A methionine in a surface loop sits among the target residues that this nanobody covers. The target is a DUF5679 domain-containing protein from the Parcubacteria group. All structures and binding effects here come from modelling, not from experiments.

Target sequence: MPEIEALCMTCKHDDEAQGKKNMTNVRIEESDGRYSARGDCPDCGSNMFKFMSEGDAKEFAEEAEIEIESGDDE

Starting nanobody, numbered sequentially: QVQLVESGGGLVQAGGSLRLSCAASGFTFSTAIVAWYRQAPGKEREWVAAINPAGSYTRYADSVKGRFTISRDNAKNTVYLQMNSLKPEDTAVYYCNVLVFERGYAPQEYWGQGTQVTVSA

The predicted pose of the binder on its target:
């Protein structure tokens, strides 16, 4: 299972990890040509976010077998 | 429009208690990460406490552990900081800070105007 590490802003003041967590429930989103990963902190459930290059986003989505979602969709 | 309004500050004697509130509007509060920060004169702003969106996970700076409690009421779009056993070194302007997550946008950070807490000996 591919992983995306990002900063959890709730946990960021922890002594050891300083908020760096591998997201759970990862979704890849595209809006106006910009790609991002969204997910949940495995420890506290807070939203997490990370910008991704198009290449990295498409590679992750293919490997994880998920669709890239539109951020523009209402 | 995003608004954060802190209240509940004031002058209190050492050993006393205050309860700060941060009322939020203009964004989806239930998914926002909320923290309290404080800044004493001549010092850098320092983190005090944080709470996850569900209100089930809380973290505190070592200097306030056991004395301060962060909580939130998502139905009222409000975060609280209960401050007990106050000390003169807790004197500062207290700010609420939110990180807002919305579909299609990078997370956005907002700050309240601050509320003064003064603890006299």
């Amino acid at each position: 299972m591919p992983e995306i590490e990002a900063l959890c802003m709730t946990c960021k003041h922890d002594d050891e990890a300083q908020g760096k967590k591998n997201m759970t429930n990862v979704r890849i989103e595209e809006s106006d040509g910009r790609y991002s990963a969204r997910g949940d902190c495995p420890d506290c459930g807070s939203n997490m976010f990370k910008f991704m290059s198009e290449g990295d986003a498409k590679e992750f989505a293919e490997e994880a077998e998920i669709e890239i979602e539109s951020g523009d969709d209402e | 429009q995003v608004q954060l309004v802190e209240s509940g500050g004031g002058l209190v004697q050492a050993g006393g208690s205050l309860r700060l509130s941060c009322a939020a509007s203009g964004f989806t509060f239930s998914t926002a990460i909320v923290a309290w920060y404080r800044q004493a004169p001549g010092k850098e702003r320092e983190w005090v406490a944080a709470i996850n969106p569900a209100g089930s996970y809380t973290r505190y700076a070592d200097s306030v552990k056991g004395r301060f409690t962060i909580s939130r009421d998502n139905a009222k779009n409000t975060v609280y900081l209960q401050m007990n056993s106050l000390k003169p070194e807790d004197t500062a302007v207290y700010y609420c800070n939110v990180l807002v997550f919305e579909r299609g946008y990078a997370p956005q950070e907002y700050w309240g105007q601050g509320t003064q807490v003064t603890v006299s000996a």

## Round 1

What do R103S and Y105T do in the binder's CDR3? R103 hydrogen-bonds to the backbone of target S70 and D73, and the backbone of Y105 bonds to target R38. Predicted binding is weaker. T105 keeps its bond, while S103 switches to target E29 and E74, perhaps too short to hold the original contacts.

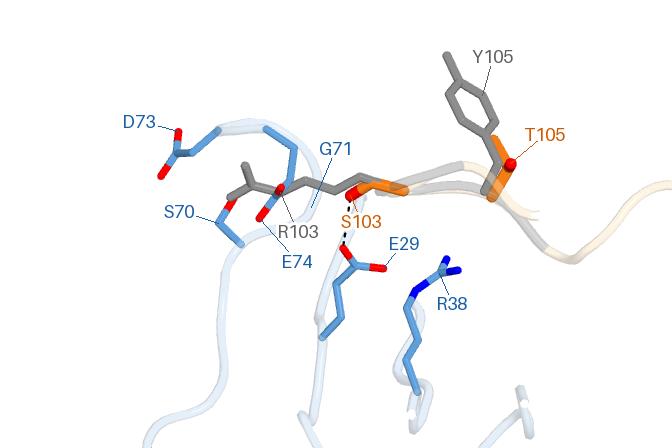
R103S and Y105T near target E29, R38 and D73, with old side chains gray, new ones orange and target residues blue. Each close-up shows one of several predicted models, with close polar atoms joined by dashes; a bond that most other predictions lack is treated as absent in the text.

## Round 2

How do T31M and L99Y fare? T31 in CDR1 grazes target N47, and L99 in CDR3 rests against target M9. The pair is predicted to be neutral. Both larger side chains keep the same partners and find no others.

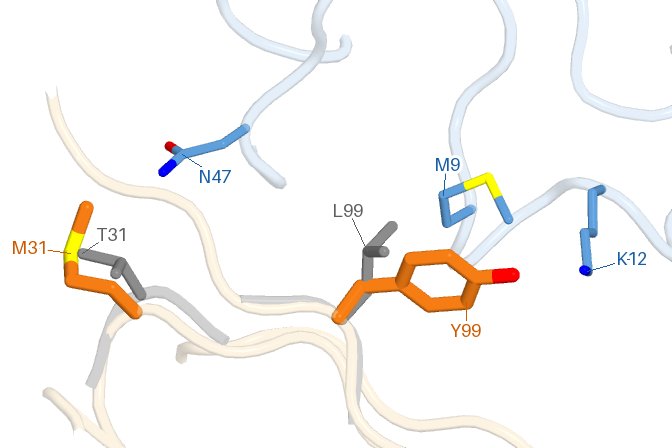
L99Y and T31M beside target M9, K12 and N47.

## Round 3

What does Y57F change? This CDR2 tyrosine lies against target T10, C11 and C44. Predicted binding holds steady. Phenylalanine keeps those contacts and adds target D43, suggesting that the hydroxyl contributes little.

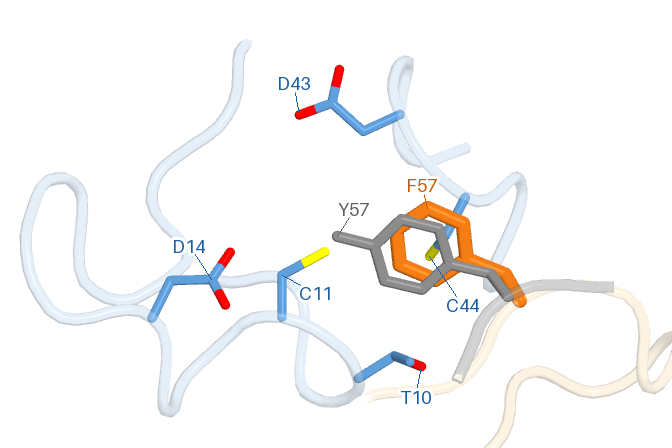
Y57F with target T10, C11, D43 and C44.

## Round 4

What follows from R103W and A106V? R103 holds the target's S70–D73 stretch, and A106 nestles against target F49 and F51. The variant underperforms in silico. W103 gains neighbors, including target R27 and E69, but loses D73, while V106 loses F49. Either loss could outweigh the added contact.

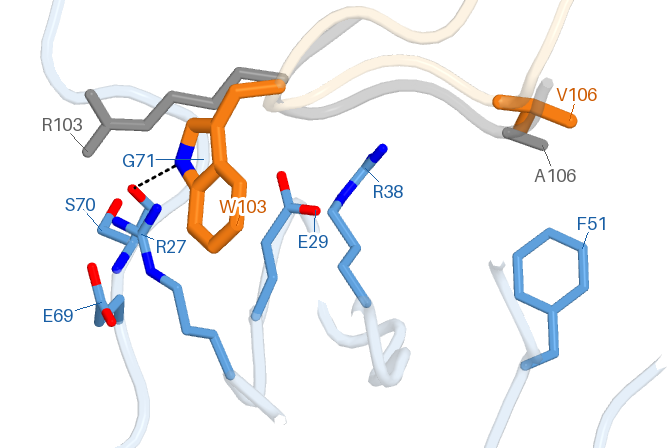
R103W and A106V among target R27, F51, E69 and S70.

## Round 5

How do P53N and L99Y work together? P53 in CDR2 touches target S46, and L99 touches target M9. Predicted binding is much stronger, and this becomes the running best.

Y99 stays on M9, while N53 hydrogen-bonds to the backbone of target N47, which proline, lacking a donor, cannot do. Binder T31 and W47 gain bonds to target N47 and H13, though N52 and Y57 each lose some cysteine packing. Round 2 points toward P53N as the driver, but it is not tested alone.

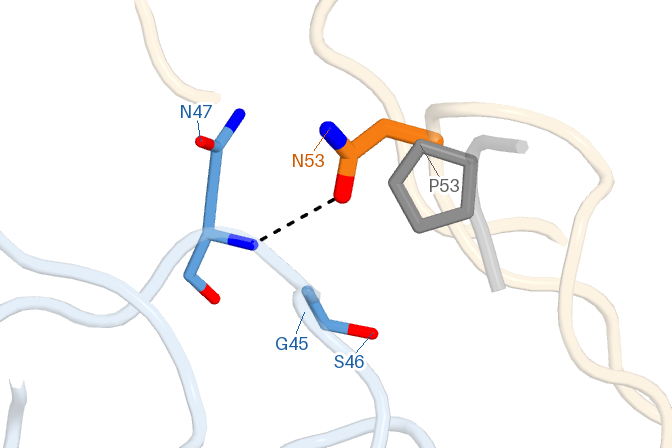
P53N beside target G45, S46 and N47.

## Round 6

What happens with N52Y and R59G in CDR2? N52 bonds to the backbone of target C44, and R59 forms a salt bridge with target D14. Predicted binding is far weaker, with no reliable placement of the nanobody. Tyrosine may crowd the site, and glycine cannot pair with D14.

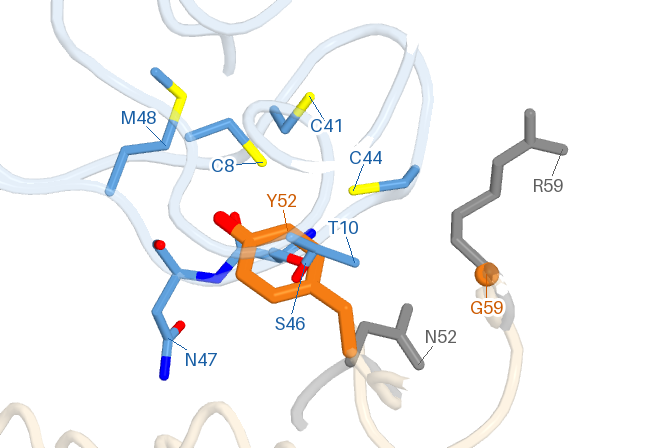
N52Y and R59G, overlaid on the earlier pose, near target T10, C44 and S46.

## Round 7

What is the effect of P107M? This CDR3 proline leans on target F49. The mutation is predicted to be beneficial and is carried forward. Methionine reaches both F49 and M9, so its flexible, nonpolar chain probably fills the space between them. Y99 also gains a hydrogen bond to target K12, and R103 a salt bridge with target D73.

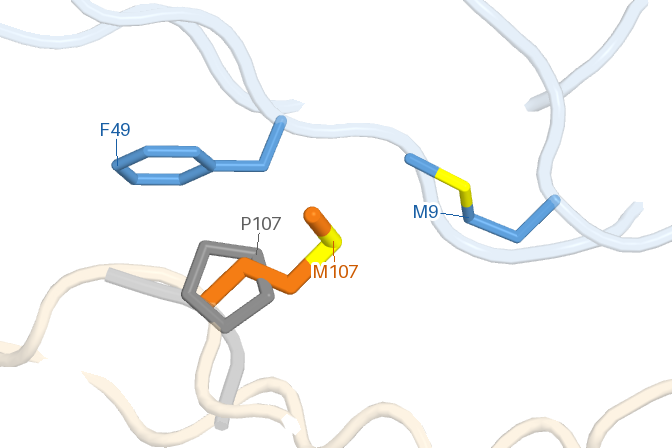
P107M with target M9 and F49.

## Round 8

Where do Y99H and R103S lead? Y99 contacts target M9 and K12, while R103 contacts target G71 and D73. Predicted binding is about the same, so the running best stays. H99 keeps M9, and S103 bonds to target E29. Neither the K12 bond nor the D73 salt bridge appears indispensable.

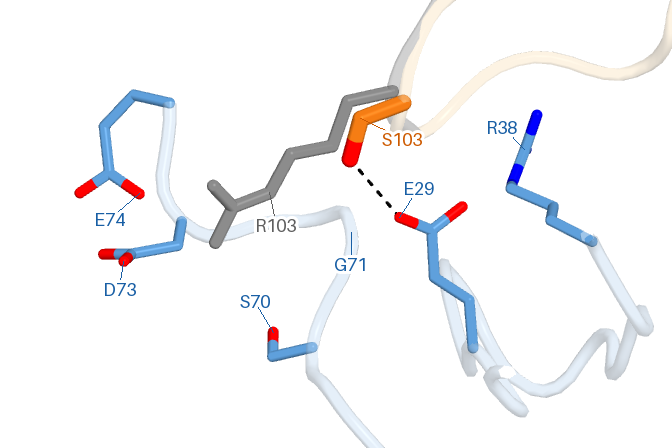
R103S near target E29, G71 and D73.

## Round 9

What comes of Y99G and G104A? Y99 covers target M9 and bonds to K12, and the backbone of G104 bonds to target E29. The pair is predicted to be strongly deleterious, leaving the docking uncertain. Removing the ring could expose M9, or the added methyl could disturb the CDR3 turn.

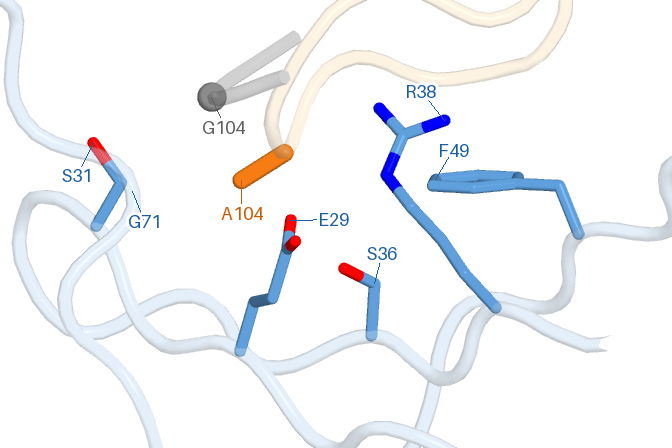
G104A near target E29, S31 and R38.

## Round 10

How does R103N fare alone? The arginine lies against target G71 and pairs with D73. It drastically underperforms in silico, yielding no dependable pose. Lost charge is an incomplete explanation, since serine is tolerated in round 8, and the contacts leave the difference unexplained.

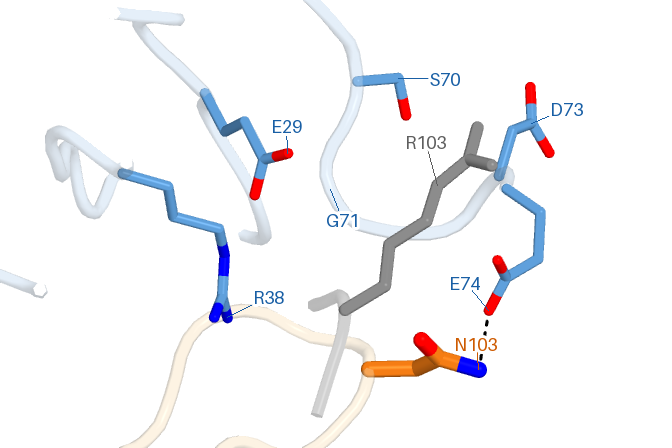
R103N facing target S70, G71 and D73.

## Round 11

And R103K, replacing the same partner of target G71 and D73? This is predicted to be neutral and is not kept. Lysine, also long and positive, preserves the G71 contact and the salt bridge, although binder W47 and Y99 lose their hydrogen bonds.

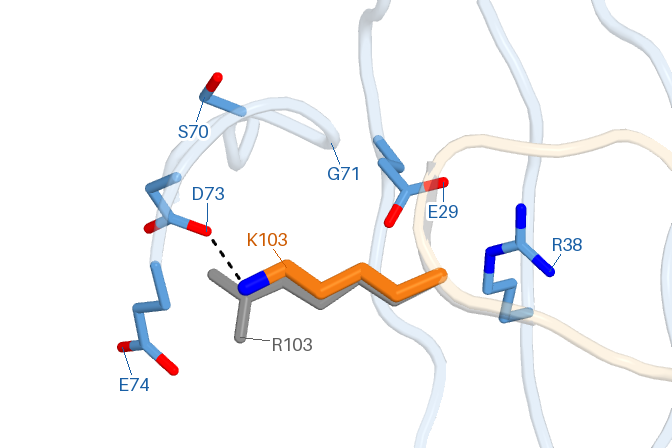
R103K alongside target G71 and D73.

## Round 12

What do R59Y and G104T bring? R59 pairs with target D14, and G104 bonds through its backbone to target E29. Predicted binding is much weaker, and no trustworthy complex emerges. Losing the charge pair or putting a branched side chain in the turn could each be responsible.

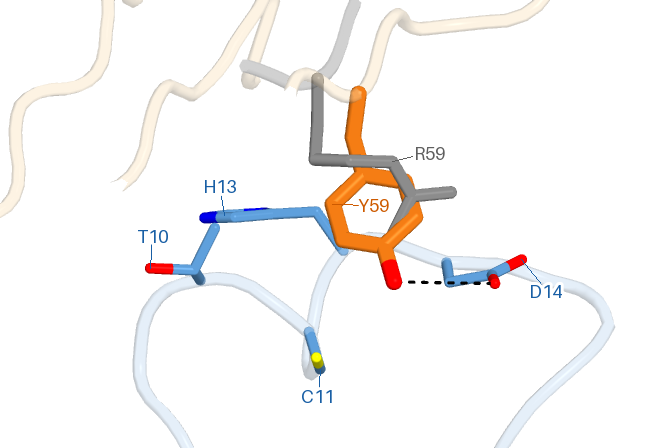
R59Y near target T10, H13 and D14.

## Round 13

What about T31N with Q108E? The backbone of T31 bonds to target N47, while Q108 in CDR3 has no lasting target contact. The variant outperforms the running best in silico and replaces it. N31 keeps the bond, E108 finds no steady partner, and R103 loses its salt bridge, so the contacts do not account for the gain.

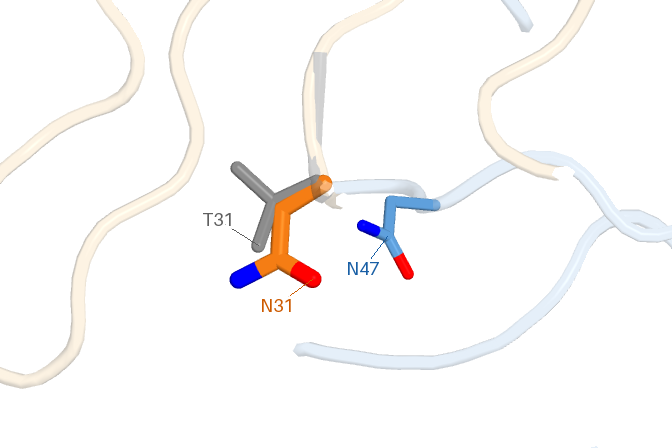
T31N next to target N47.

## Round 14

How does Y105R play out? Y105 bonds through its backbone to target R38. Predicted binding is essentially unchanged, and tyrosine stays. Arginine makes the same bond, which likely depends little on the side chain, while binder N53 loses its packing against target N47.

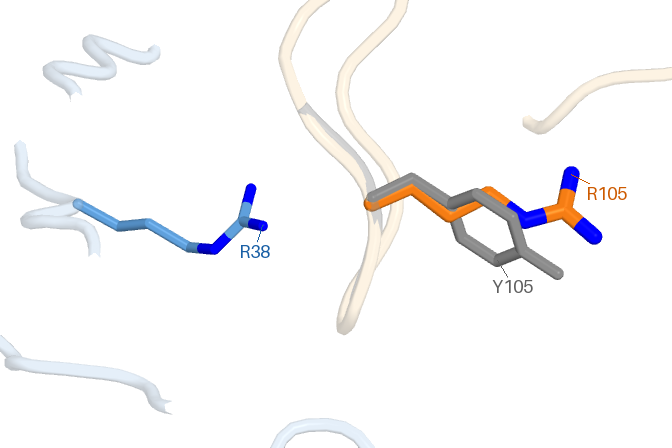
Y105R with target R38.

## Round 15

What results from N31D and N53Y? Both asparagines hydrogen-bond to target N47. The combination is predicted to be severely deleterious, with no credible binding arrangement. Tyrosine may not fit where N53 meets the target backbone, or the new negative charge may be unwelcome.

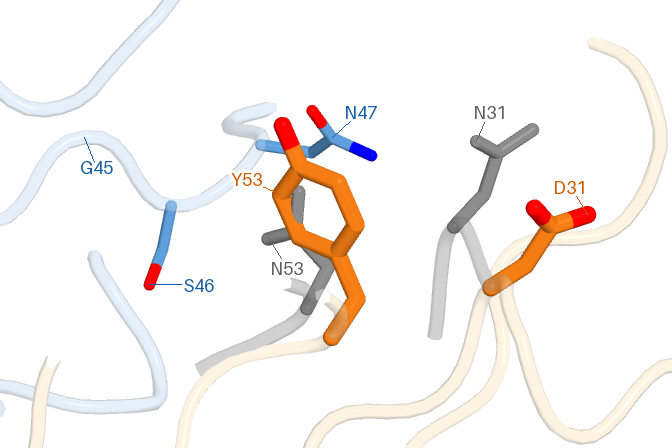
N53Y and N31D around target G45, S46 and N47.

## Round 16

What does Y99S do? The tyrosine rests on target M9 and bonds to K12. Predicted binding is weaker, so Y99 remains. Serine still touches M9 but loses K12, and new contacts from binder Y37, A50 and E109 do not compensate. Since leucine and histidine also lack the K12 bond, reduced coverage of M9 is the likelier cause.

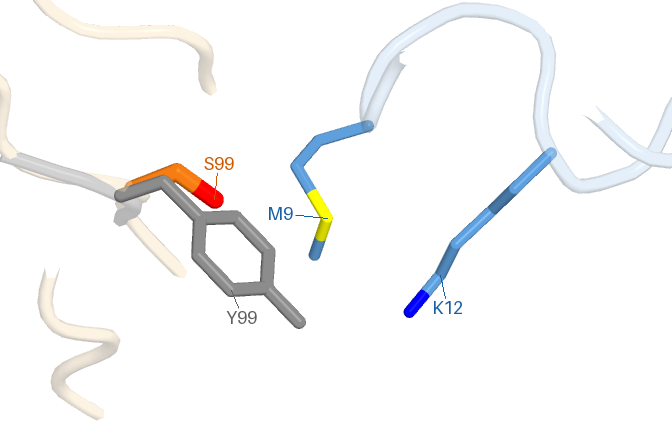
Y99S beside target M9 and K12.

## The overall best

The design from round 13 carries T31N, P53N, L99Y, P107M and Q108E. Its modelled interface is confident, and its predicted binding is far stronger than at the start.

Final nanobody: QVQLVESGGGLVQAGGSLRLSCAASGFTFSNAIVAWYRQAPGKEREWVAAINNAGSYTRYADSVKGRFTISRDNAKNTVYLQMNSLKPEDTAVYYCNVYVFERGYAMEEYWGQGTQVTVSA

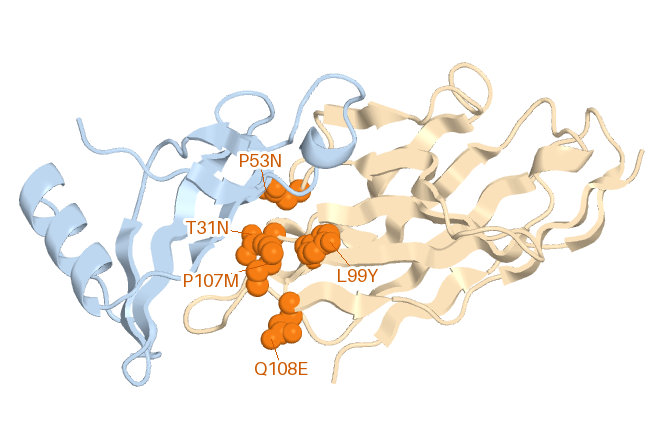
The final complex, with the target pale blue, the binder pale orange and mutated side chains as orange spheres.

## What does this target want?

The predictions favor nonpolar cover over target M9, F49 and F51, supplied by binder I33, Y99, F101, A106 and M107. Position 99 suits a sizeable side chain, and 107 a flexible hydrophobic one. They also favor asparagines at binder 52 and 53, bonding to the backbone of target C44 and N47, with an aromatic ring at 57 and arginine at 59 opposite target D14.

In CDR3, the backbone at 102, 104 and 105 holds target R38 and E29, and the side chain at 105 can vary. Arginine or lysine is the safest choice at 103.

The predictions argue against asparagine at 103 and serine at 99. Tyrosine at 52 or 53, replacing R59 and enlarging G104 also look risky, though each is tested only alongside another mutation.